# A helical minibinder against NADPH-dependent 7-cyano-7-deazaguanine reductase

A phenylalanine on a β-strand was the landmark of this site on the target, NADPH-dependent 7-cyano-7-deazaguanine reductase. Around it lay a proline from the same strand, a glutamate, a helix bearing lysines, a histidine and an arginine, and a loop with adjacent glycines. The starting design, an 87-residue minibinder, met this surface mainly through its first two helices, with further contacts from helix 4 and the loop before it.

Target sequence: MPNTDVSSLSMLGQQTETAQSPEEAVLEKVPSNHAGTDYVVRFTAPEFTSLCPMTGQPDFAHIVIDYIPGEWLVESKSLKLFLHSFRNHGAFHEDCSIYIAKRIVELLDPRWLRIGAYWYPRGGIPIDVFWQTGKPPEGVWLPEQGVATYRGRG

Starting binder sequence: HRARIFEGLSDEDYLDMYLEYENYAIAYLALKRLKGDSEEDREYREILERIMRRQAREYGISLRDVEEFIEYLRENGDEAFIRRYLR

Predicted structure:
Amino acid sequence: MPNTDVSSLSMLGQQTETAQSPEEAVLEKVPSNHAGTDYVVRFTAPEFTSLCPMTGQPDFAHIVIDYIPGEWLVESKSLKLFLHSFRNHGAFHEDCSIYIAKRIVELLDPRWLRIGAYWYPRGGIPIDVFWQTGKPPEGVWLPEQGVATYRGRG
Amino acid sequence: HRARIFEGLSDEDYLDMYLEYENYAIAYLALKRLKGDSEEDREYREILERIMRRQAREYGISLRDVEEFIEYLRENGDEAFIRRYLR
Repeated sequence: MPNTDVSSLSMLGQQTETAQSPEEAVLEKVPSNHAGTDYVVRFTAPEFTSLCPMTGQPDFAHIVIDYIPGEWLVESKSLKLFLHSFRNHGAFHEDCSIYIAKRIVELLDPRWLRIGAYWYPRGGIPIDVFWQTGKPPEGVWLPEQGVATYRGRG
Repeated sequence: HRARIFEGLSDEDYLDMYLEYENYAIAYLALKRLKGDSEEDREYREILERIMRRQAREYGISLRDVEEFIEYLRENGDEAFIRRYLR
């Protein structure tokens, strides 16, 4: 096995296809075949993982992203890898949630987008983060995200 | 160079399963390191266990296979993961 192939394609090489940080991750887009139609696309990441910047413990969130496409759809494999790139990234819940949404908006320039990030508490105050680019277009059916707020104590 | 548990998978299926095994492993390793008994610690333990159960149910991932995957990662995992979880 050539050293270049083995050393660059070893187990570490297999994981260089997965970005080491969100800044290195590549999100991709594909053309929408239905530009001009206002419909909602939903992505759900029920076990999104990042790190607490203070303690280094893993943080988990249920993330729901809804968007109304303009000319572009996000390519789903690249989105999965982008979300995975946060696994060793320390960030506050608020910063992480907003960064994710804004990276997708930057790529797609959608008609509208929102994120609901429902963070599992890690021994503290539960935090949910909600953001949207603006009011949705009139006449769009926008389903509830359906994620209950955390009520583990009562 | 894939772990035995991934033999026969297409490159795409391998990536998908690798990521899901990693999510299970993260929760499991965090659970093993959790030593406190405060209300907050019990709550976090429940969350970690919920994630493990979901991975088992949704993807058929067994704890035995996750333990094998973790051993594989000691030799073959990315450096940040090894440093954070396996040292």

All structures and outcomes here were computed predictions, and none was confirmed by experiment. Each variant was made from the best design up to that point, called the current lead.

## Helix 1 and the target's strands

The first variant combined I to W at position 26 with N to L at position 76. The binder's I26 had rested against target T49 and P58, while its N76 had no steady partner. When these mutations were introduced, predicted binding was greatly weakened, and no reliable pose emerged. Tryptophan may have been too bulky to lie against the strands, but its effect could not be separated from that of the leucine.

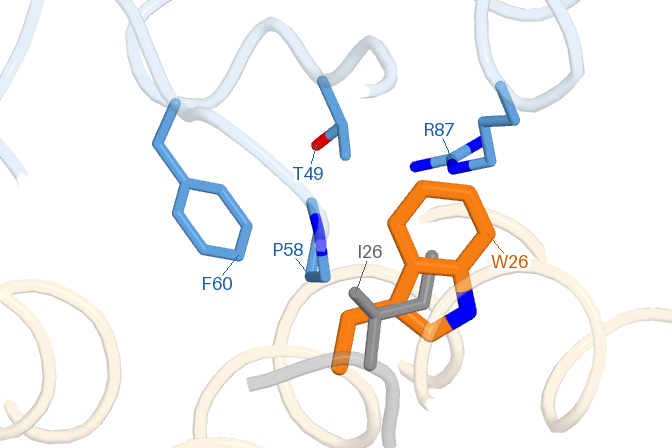
I to W at binder position 26, with the old side chain gray, the new one orange, and target T49, P58, F60 and R87 blue. Only one of the repeated predictions is pictured each time, with dashes for its possible hydrogen bonds; the text follows the consensus of the predictions, so the two can differ.

N to L at position 23 replaced an asparagine that only grazed target E47 and T49. The mutation was predicted to benefit binding, and this variant became the current lead. The leucine packed against target E47. Probably a nonpolar side chain fitted along the glutamate's carbon stem better than an amide with no steady hydrogen bond to the target.

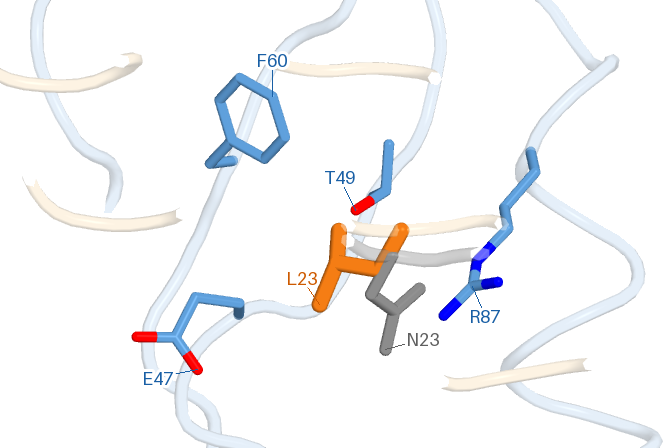
N to L at binder position 23, with target E47, T49, F60 and R87.

## Around target H84, R87 and N88

A to S at position 80 added a hydroxyl to a helix 4 alanine that sat against target N88. The mutant's modelled binding was about the same, and the lead was kept. Serine only brushed N88, which suggested that this small contact could loosen at little cost.

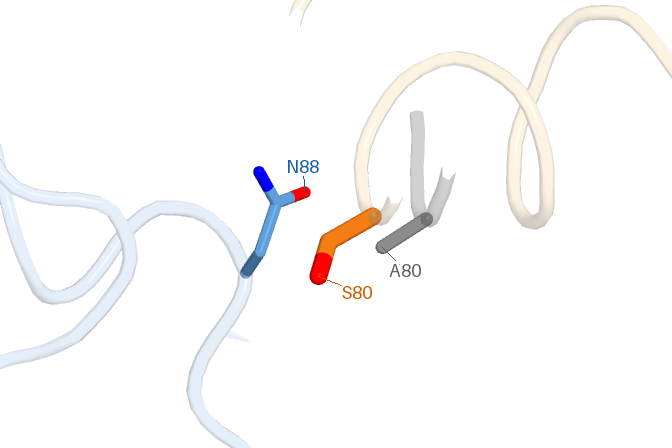
A to S at binder position 80, beside target N88.

Next came E to W at position 22 with R to K at position 84. The binder's E22 had a hydrogen bond to target H84 and a salt bridge to R87, and its R84 lightly touched target L51 and G56. The pair roughly matched the current lead in the prediction and was not adopted. Tryptophan lay against target H84 and R87, while lysine stayed just within reach of G56. Packing by the broad ring may have made up for the lost polar bonds.

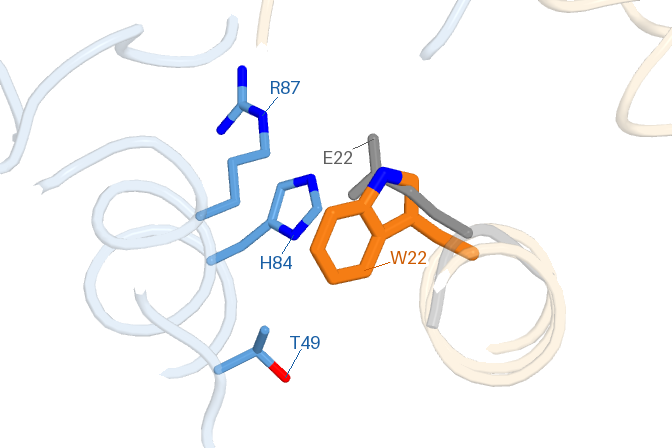
E to W at binder position 22, with target T49, H84 and R87.

## The target's glycine loop and K80

One variant carried Y to F at position 18, E to Y at position 40 and Q to L at position 55. Of the old residues, only the binder's E40 had a steady contact, with target G123. In silico, the set raised the expected affinity, and all three mutations were carried forward. The new tyrosine also lay on G123, the other two found no steady partner, and the salt bridge from binder E20 to target K80 disappeared. A ring can lie flat on the exposed backbone of a glycine, a plausible source of the gain, though no mutation was tested alone.

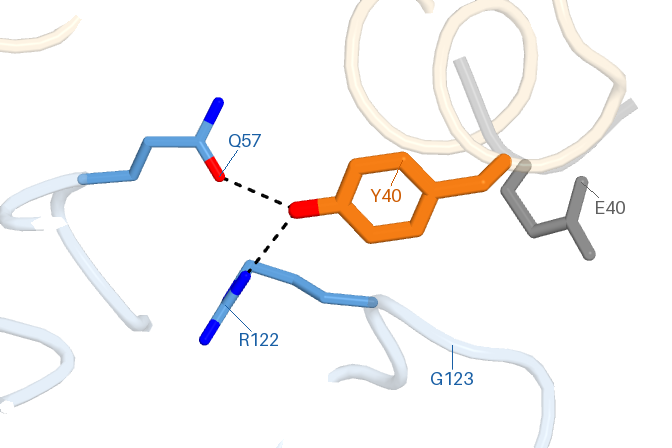
E to Y at binder position 40, with target Q57, R122 and G123.

D to H at position 16 came with S to N at position 62 and R to E at position 83. The aspartate had formed a salt bridge with target K80, and the other two had no regular contact. With these mutations in place, predicted binding improved, giving a new lead. Histidine both packed against K80 and hydrogen-bonded to it, while positions 62 and 83 stayed out of contact. Binder E20 regained its bridge to K80, and binder L23 and I51 reached target T49 and Y120 respectively. The helices may have seated better, although the credit belonged to the whole set.

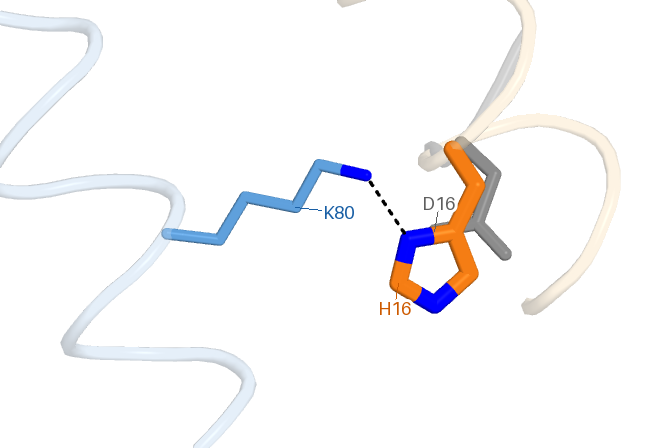
D to H at binder position 16, beside target K80.

## Helix 2 across the target's strands

E to D at position 20 was paired with Y to F at position 44. The glutamate had bridged to target K80, and the tyrosine had lain against target Q57 and R122 while hydrogen-bonding to the backbone of P58. The pair was predicted to be strongly detrimental. Aspartate kept the bridge, but phenylalanine settled on target F60 and the pose shifted, costing helix 1 its contacts with target K77 and T49 and a hydrogen bond to K80. The tyrosine hydroxyl may have held the binder in register, though the shorter acid could also have pulled it aside.

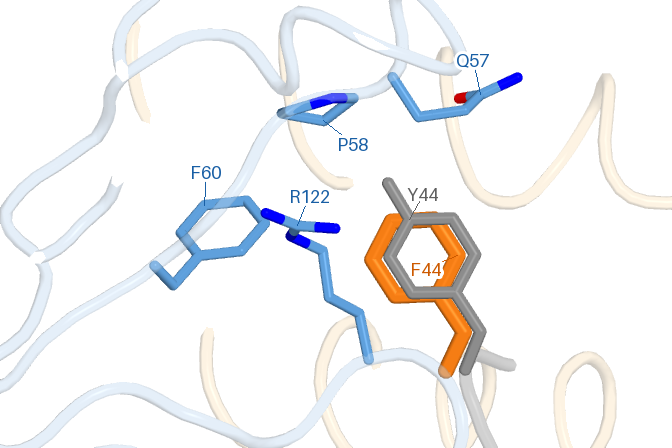
Y to F at binder position 44, with target Q57, P58, F60 and R122.

Another variant combined E to M at position 22, E to D at position 43 and Y to W at position 44. Binder E22 had bonded to target H84 and R87, and binder Y44 to the P58 backbone. Binder E43 had touched target G123, hydrogen-bonded to Y150 and paired with R153. The computed result fell far below the current lead, with no dependable pose to inspect. Disturbing several polar anchors at once was a possible cause.

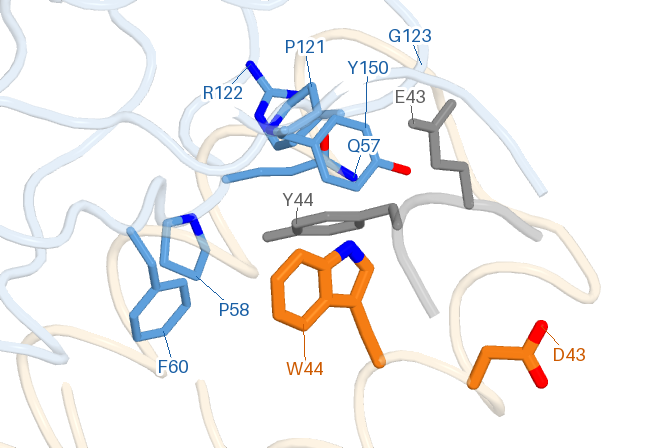
E to D at binder position 43 and Y to W at position 44, laid onto the earlier pose, with target Q57, P58, F60, P121, R122, G123 and Y150.

A to V at position 30, L to M at position 48 and R to K at position 54 were tried together. The alanine had touched target P58 and the leucine F60, while the arginine lay along target P46 and formed a salt bridge with E47. In silico, expected affinity dropped sharply, and the binder could not be placed with confidence. Although each exchange was conservative, valine may have crowded the proline, or the other two may have fitted their partners less well.

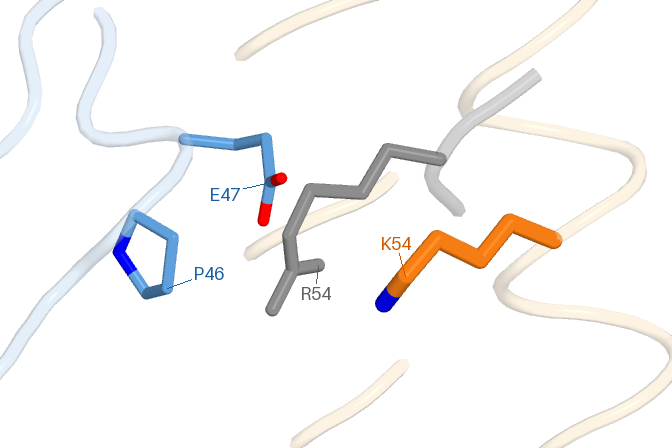
R to K at binder position 54, laid onto the earlier pose, with target P46 and E47.

## The target's basic helix and Y120

L to W at position 19 was joined by F to Y at position 81. The leucine had nestled among target K80, L81 and H84, and the phenylalanine had skimmed N88. When both entered the current lead, modelled binding was much weakened. Tryptophan kept those neighbours and added a backbone hydrogen bond with target R87, and tyrosine leaned on N88. However, the pose moved, and binder L15 and L23 lost packing on the target's helix and strand. The extra bulk probably displaced helix 1, at a greater cost than the new contacts repaid.

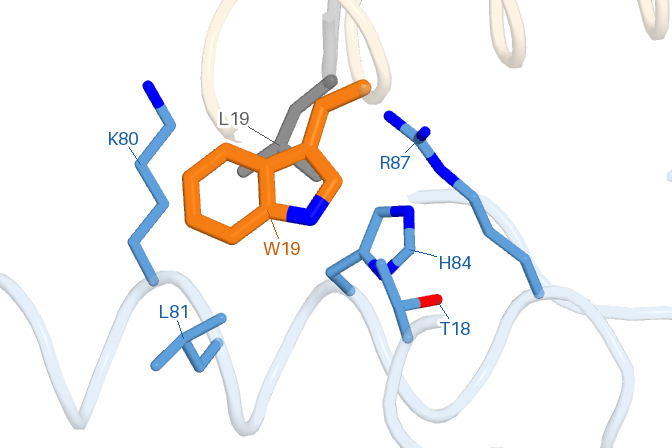
L to W at binder position 19, with target T18, K80, L81, H84 and R87.

R to Y at position 50 changed an arginine that made only glancing contact with target Y120 and Y150. It was predicted to be very harmful to binding. The tyrosine packed on Y120, but distant contacts with target K80, L81 and Q20 were lost. The local contacts did not explain so large a drop.

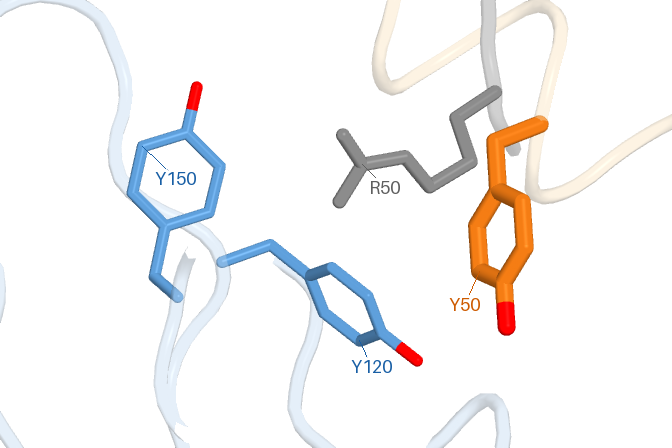
R to Y at binder position 50, with target Y120 and Y150.

Y to H at position 14 accompanied I to T at position 47. The tyrosine had lacked a steady partner, and the isoleucine had rested on target Y120. This mutant's predicted binding was enhanced, and it became the current lead. Histidine hydrogen-bonded to target Q14, threonine kept the Y120 contact while bonding to the backbone of P121, and binder Y40 extended onto target G124. Either new hydrogen bond could have helped, and threonine seemed suited to a loop that offered both a ring and free backbone groups.

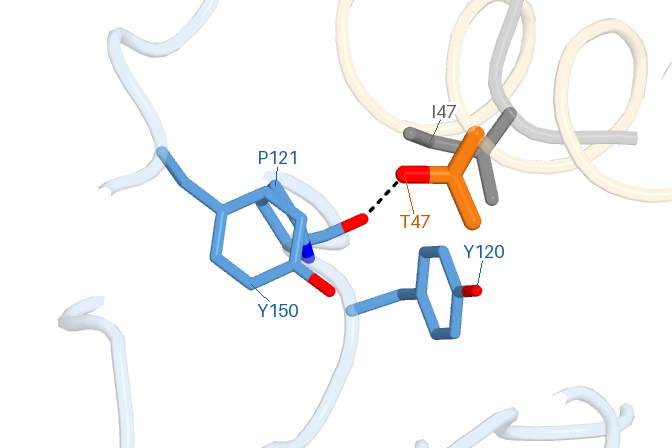
I to T at binder position 47, with target Y120, P121 and Y150.

L to R at position 19, I to M at position 51 and A to D at position 80 followed. On the target, the leucine had touched K80 and H84, the isoleucine E47, F60 and Y120, and the alanine N88. The set badly underperformed the current lead in the prediction. Arginine kept the leucine's neighbours, but methionine lost Y120, aspartate lost N88, and binder H16 and E20 gave up their polar bonds to target K80. A positive charge beside that lysine was one likely problem, though it was not isolated.

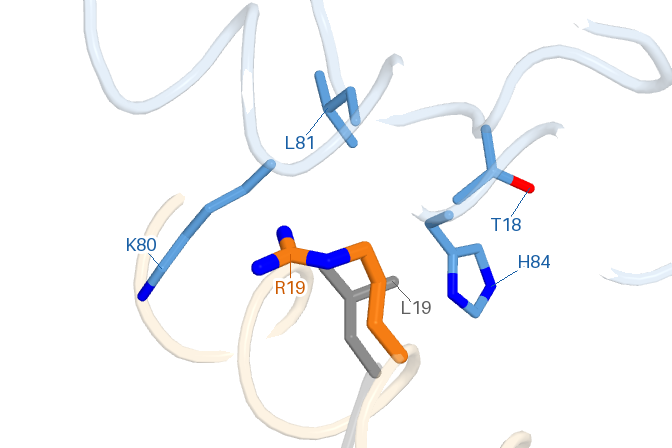
L to R at binder position 19, with target T18, K80, L81 and H84.

## Helix 4 near target L51 and P58

Y to V at position 85 removed a ring that lay against target P58. In silico, this lowered the expected affinity a great deal. Valine contacted target L51 and N88 instead, and binder H16 and E43 lost interactions with target K80 and G123. The short side chain probably could not reach the proline.

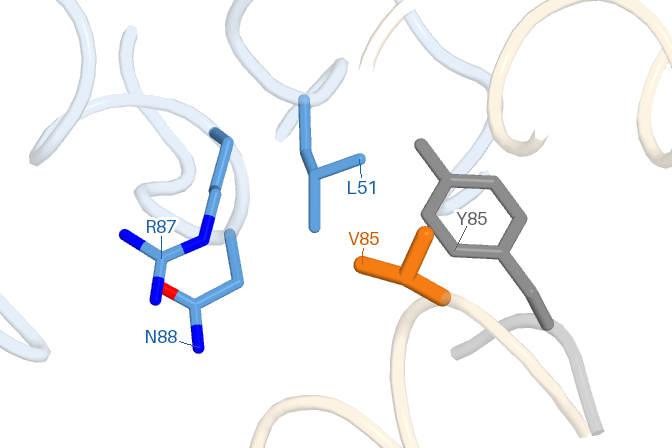
Y to V at binder position 85, with the old binder laid onto the new pose, near target L51, R87 and N88.

Y to F at position 85 altered the same P58 contact, this time alongside E to Q at position 46, where the glutamate had no steady partner. With both introduced, predicted binding was severely weakened. Phenylalanine still met P58 and glutamine grazed target R153 and G154, yet binder H16 and E43 lost their packing on target K80 and G123. Either the tyrosine hydroxyl or the negative charge may have mattered, and the contacts did not settle which.

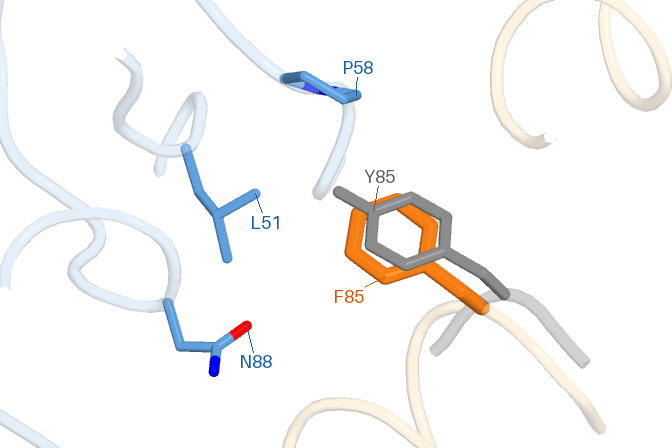
Y to F at binder position 85, with target L51, P58 and N88.

R to Q at position 84 replaced an arginine that leaned on target L51. The mutation was computed to be highly detrimental. Glutamine kept that contact and added a hydrogen bond to the backbone of target G56, but the pose shifted, separating binder L23 from target T49 and binder D78 from target Q20. Since lysine had been tolerated here in an earlier double mutant, a long, positively charged side chain may have been what counted.

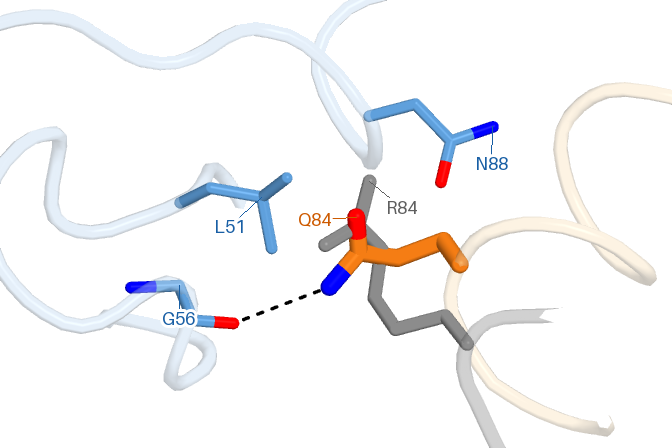
R to Q at binder position 84, with target L51, G56 and N88.

## Helix 2 beside target E47

L to I at position 55 moved the branch point of a side chain that by then packed against target E47. The mutant's predicted binding was diminished, and the lead stood. Isoleucine made no steady contact, and in the shifted pose binder Y44 and T47 met target F60 while binder H16 and E20 lost interactions with K80. Branching close to the backbone probably suited this helical position less well.

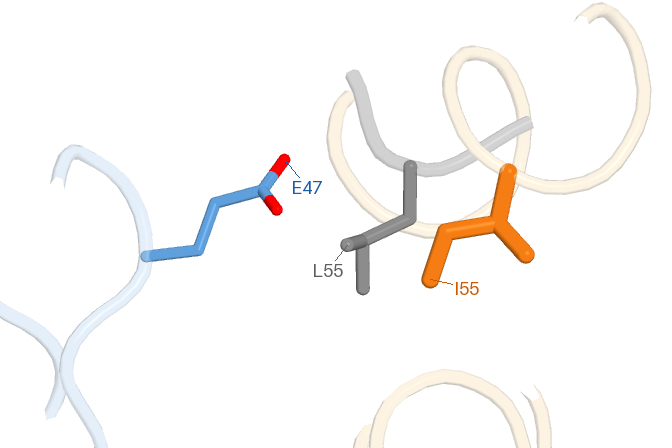
L to I at binder position 55, beside target E47.

## The whole interface

The best design was the lead formed by Y to H at position 14 and I to T at position 47, which also carried H16, F18, L23, Y40, L55, N62 and E83 from earlier variants. Its predicted binding was far better than that of the starting design, and its interface was modelled with confidence.

Final binder sequence: HRARIFEGLSDEDHLHMFLEYELYAIAYLALKRLKGDSEYDREYRETLERIMRRLAREYGINLRDVEEFIEYLRENGDEAFIERYLR

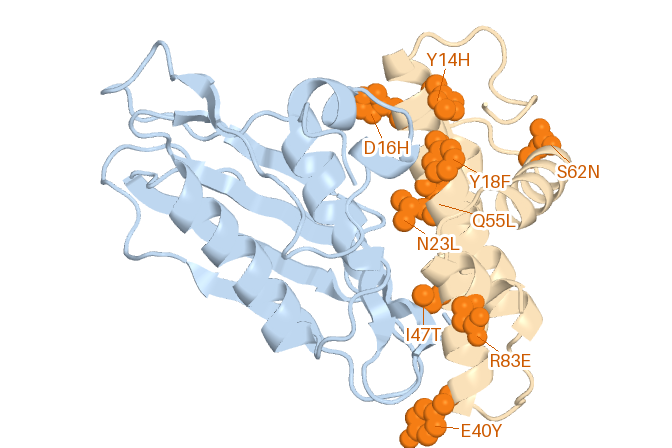
The final complex, with the target pale blue, the binder pale orange, and side chains that differ from the start as orange spheres.

Along the target's basic helix, the predictions favored binder leucines at positions 15 and 19, with H16 and E20 engaging target K80 and H14 reaching target Q14. Over the strands, they favored modest nonpolar side chains at binder positions 23, 26, 30, 48 and 51, tyrosines at 44 and 85 beside target P58, and R54 and L55 against target E47. At the glycine loop, the preferred binder offered a ring at 40, glutamate at 43 and a small hydrogen-bonding residue at 47. Many of these preferences rested on grouped mutations, and the clearest evidence from single mutations supported binder L23, R50, L55, R84 and Y85.

Serine at binder position 80 was tolerated, as was tryptophan at 22 together with lysine at 84. The predictions disfavored variants that put tryptophan at 19, 26 or 44, placed arginine at 19, replaced either tyrosine beside the target's proline, or removed the positive charge at 50 or 84. Above all, they favored side chains that added a contact while leaving the binder seated on both the strands and the basic helix.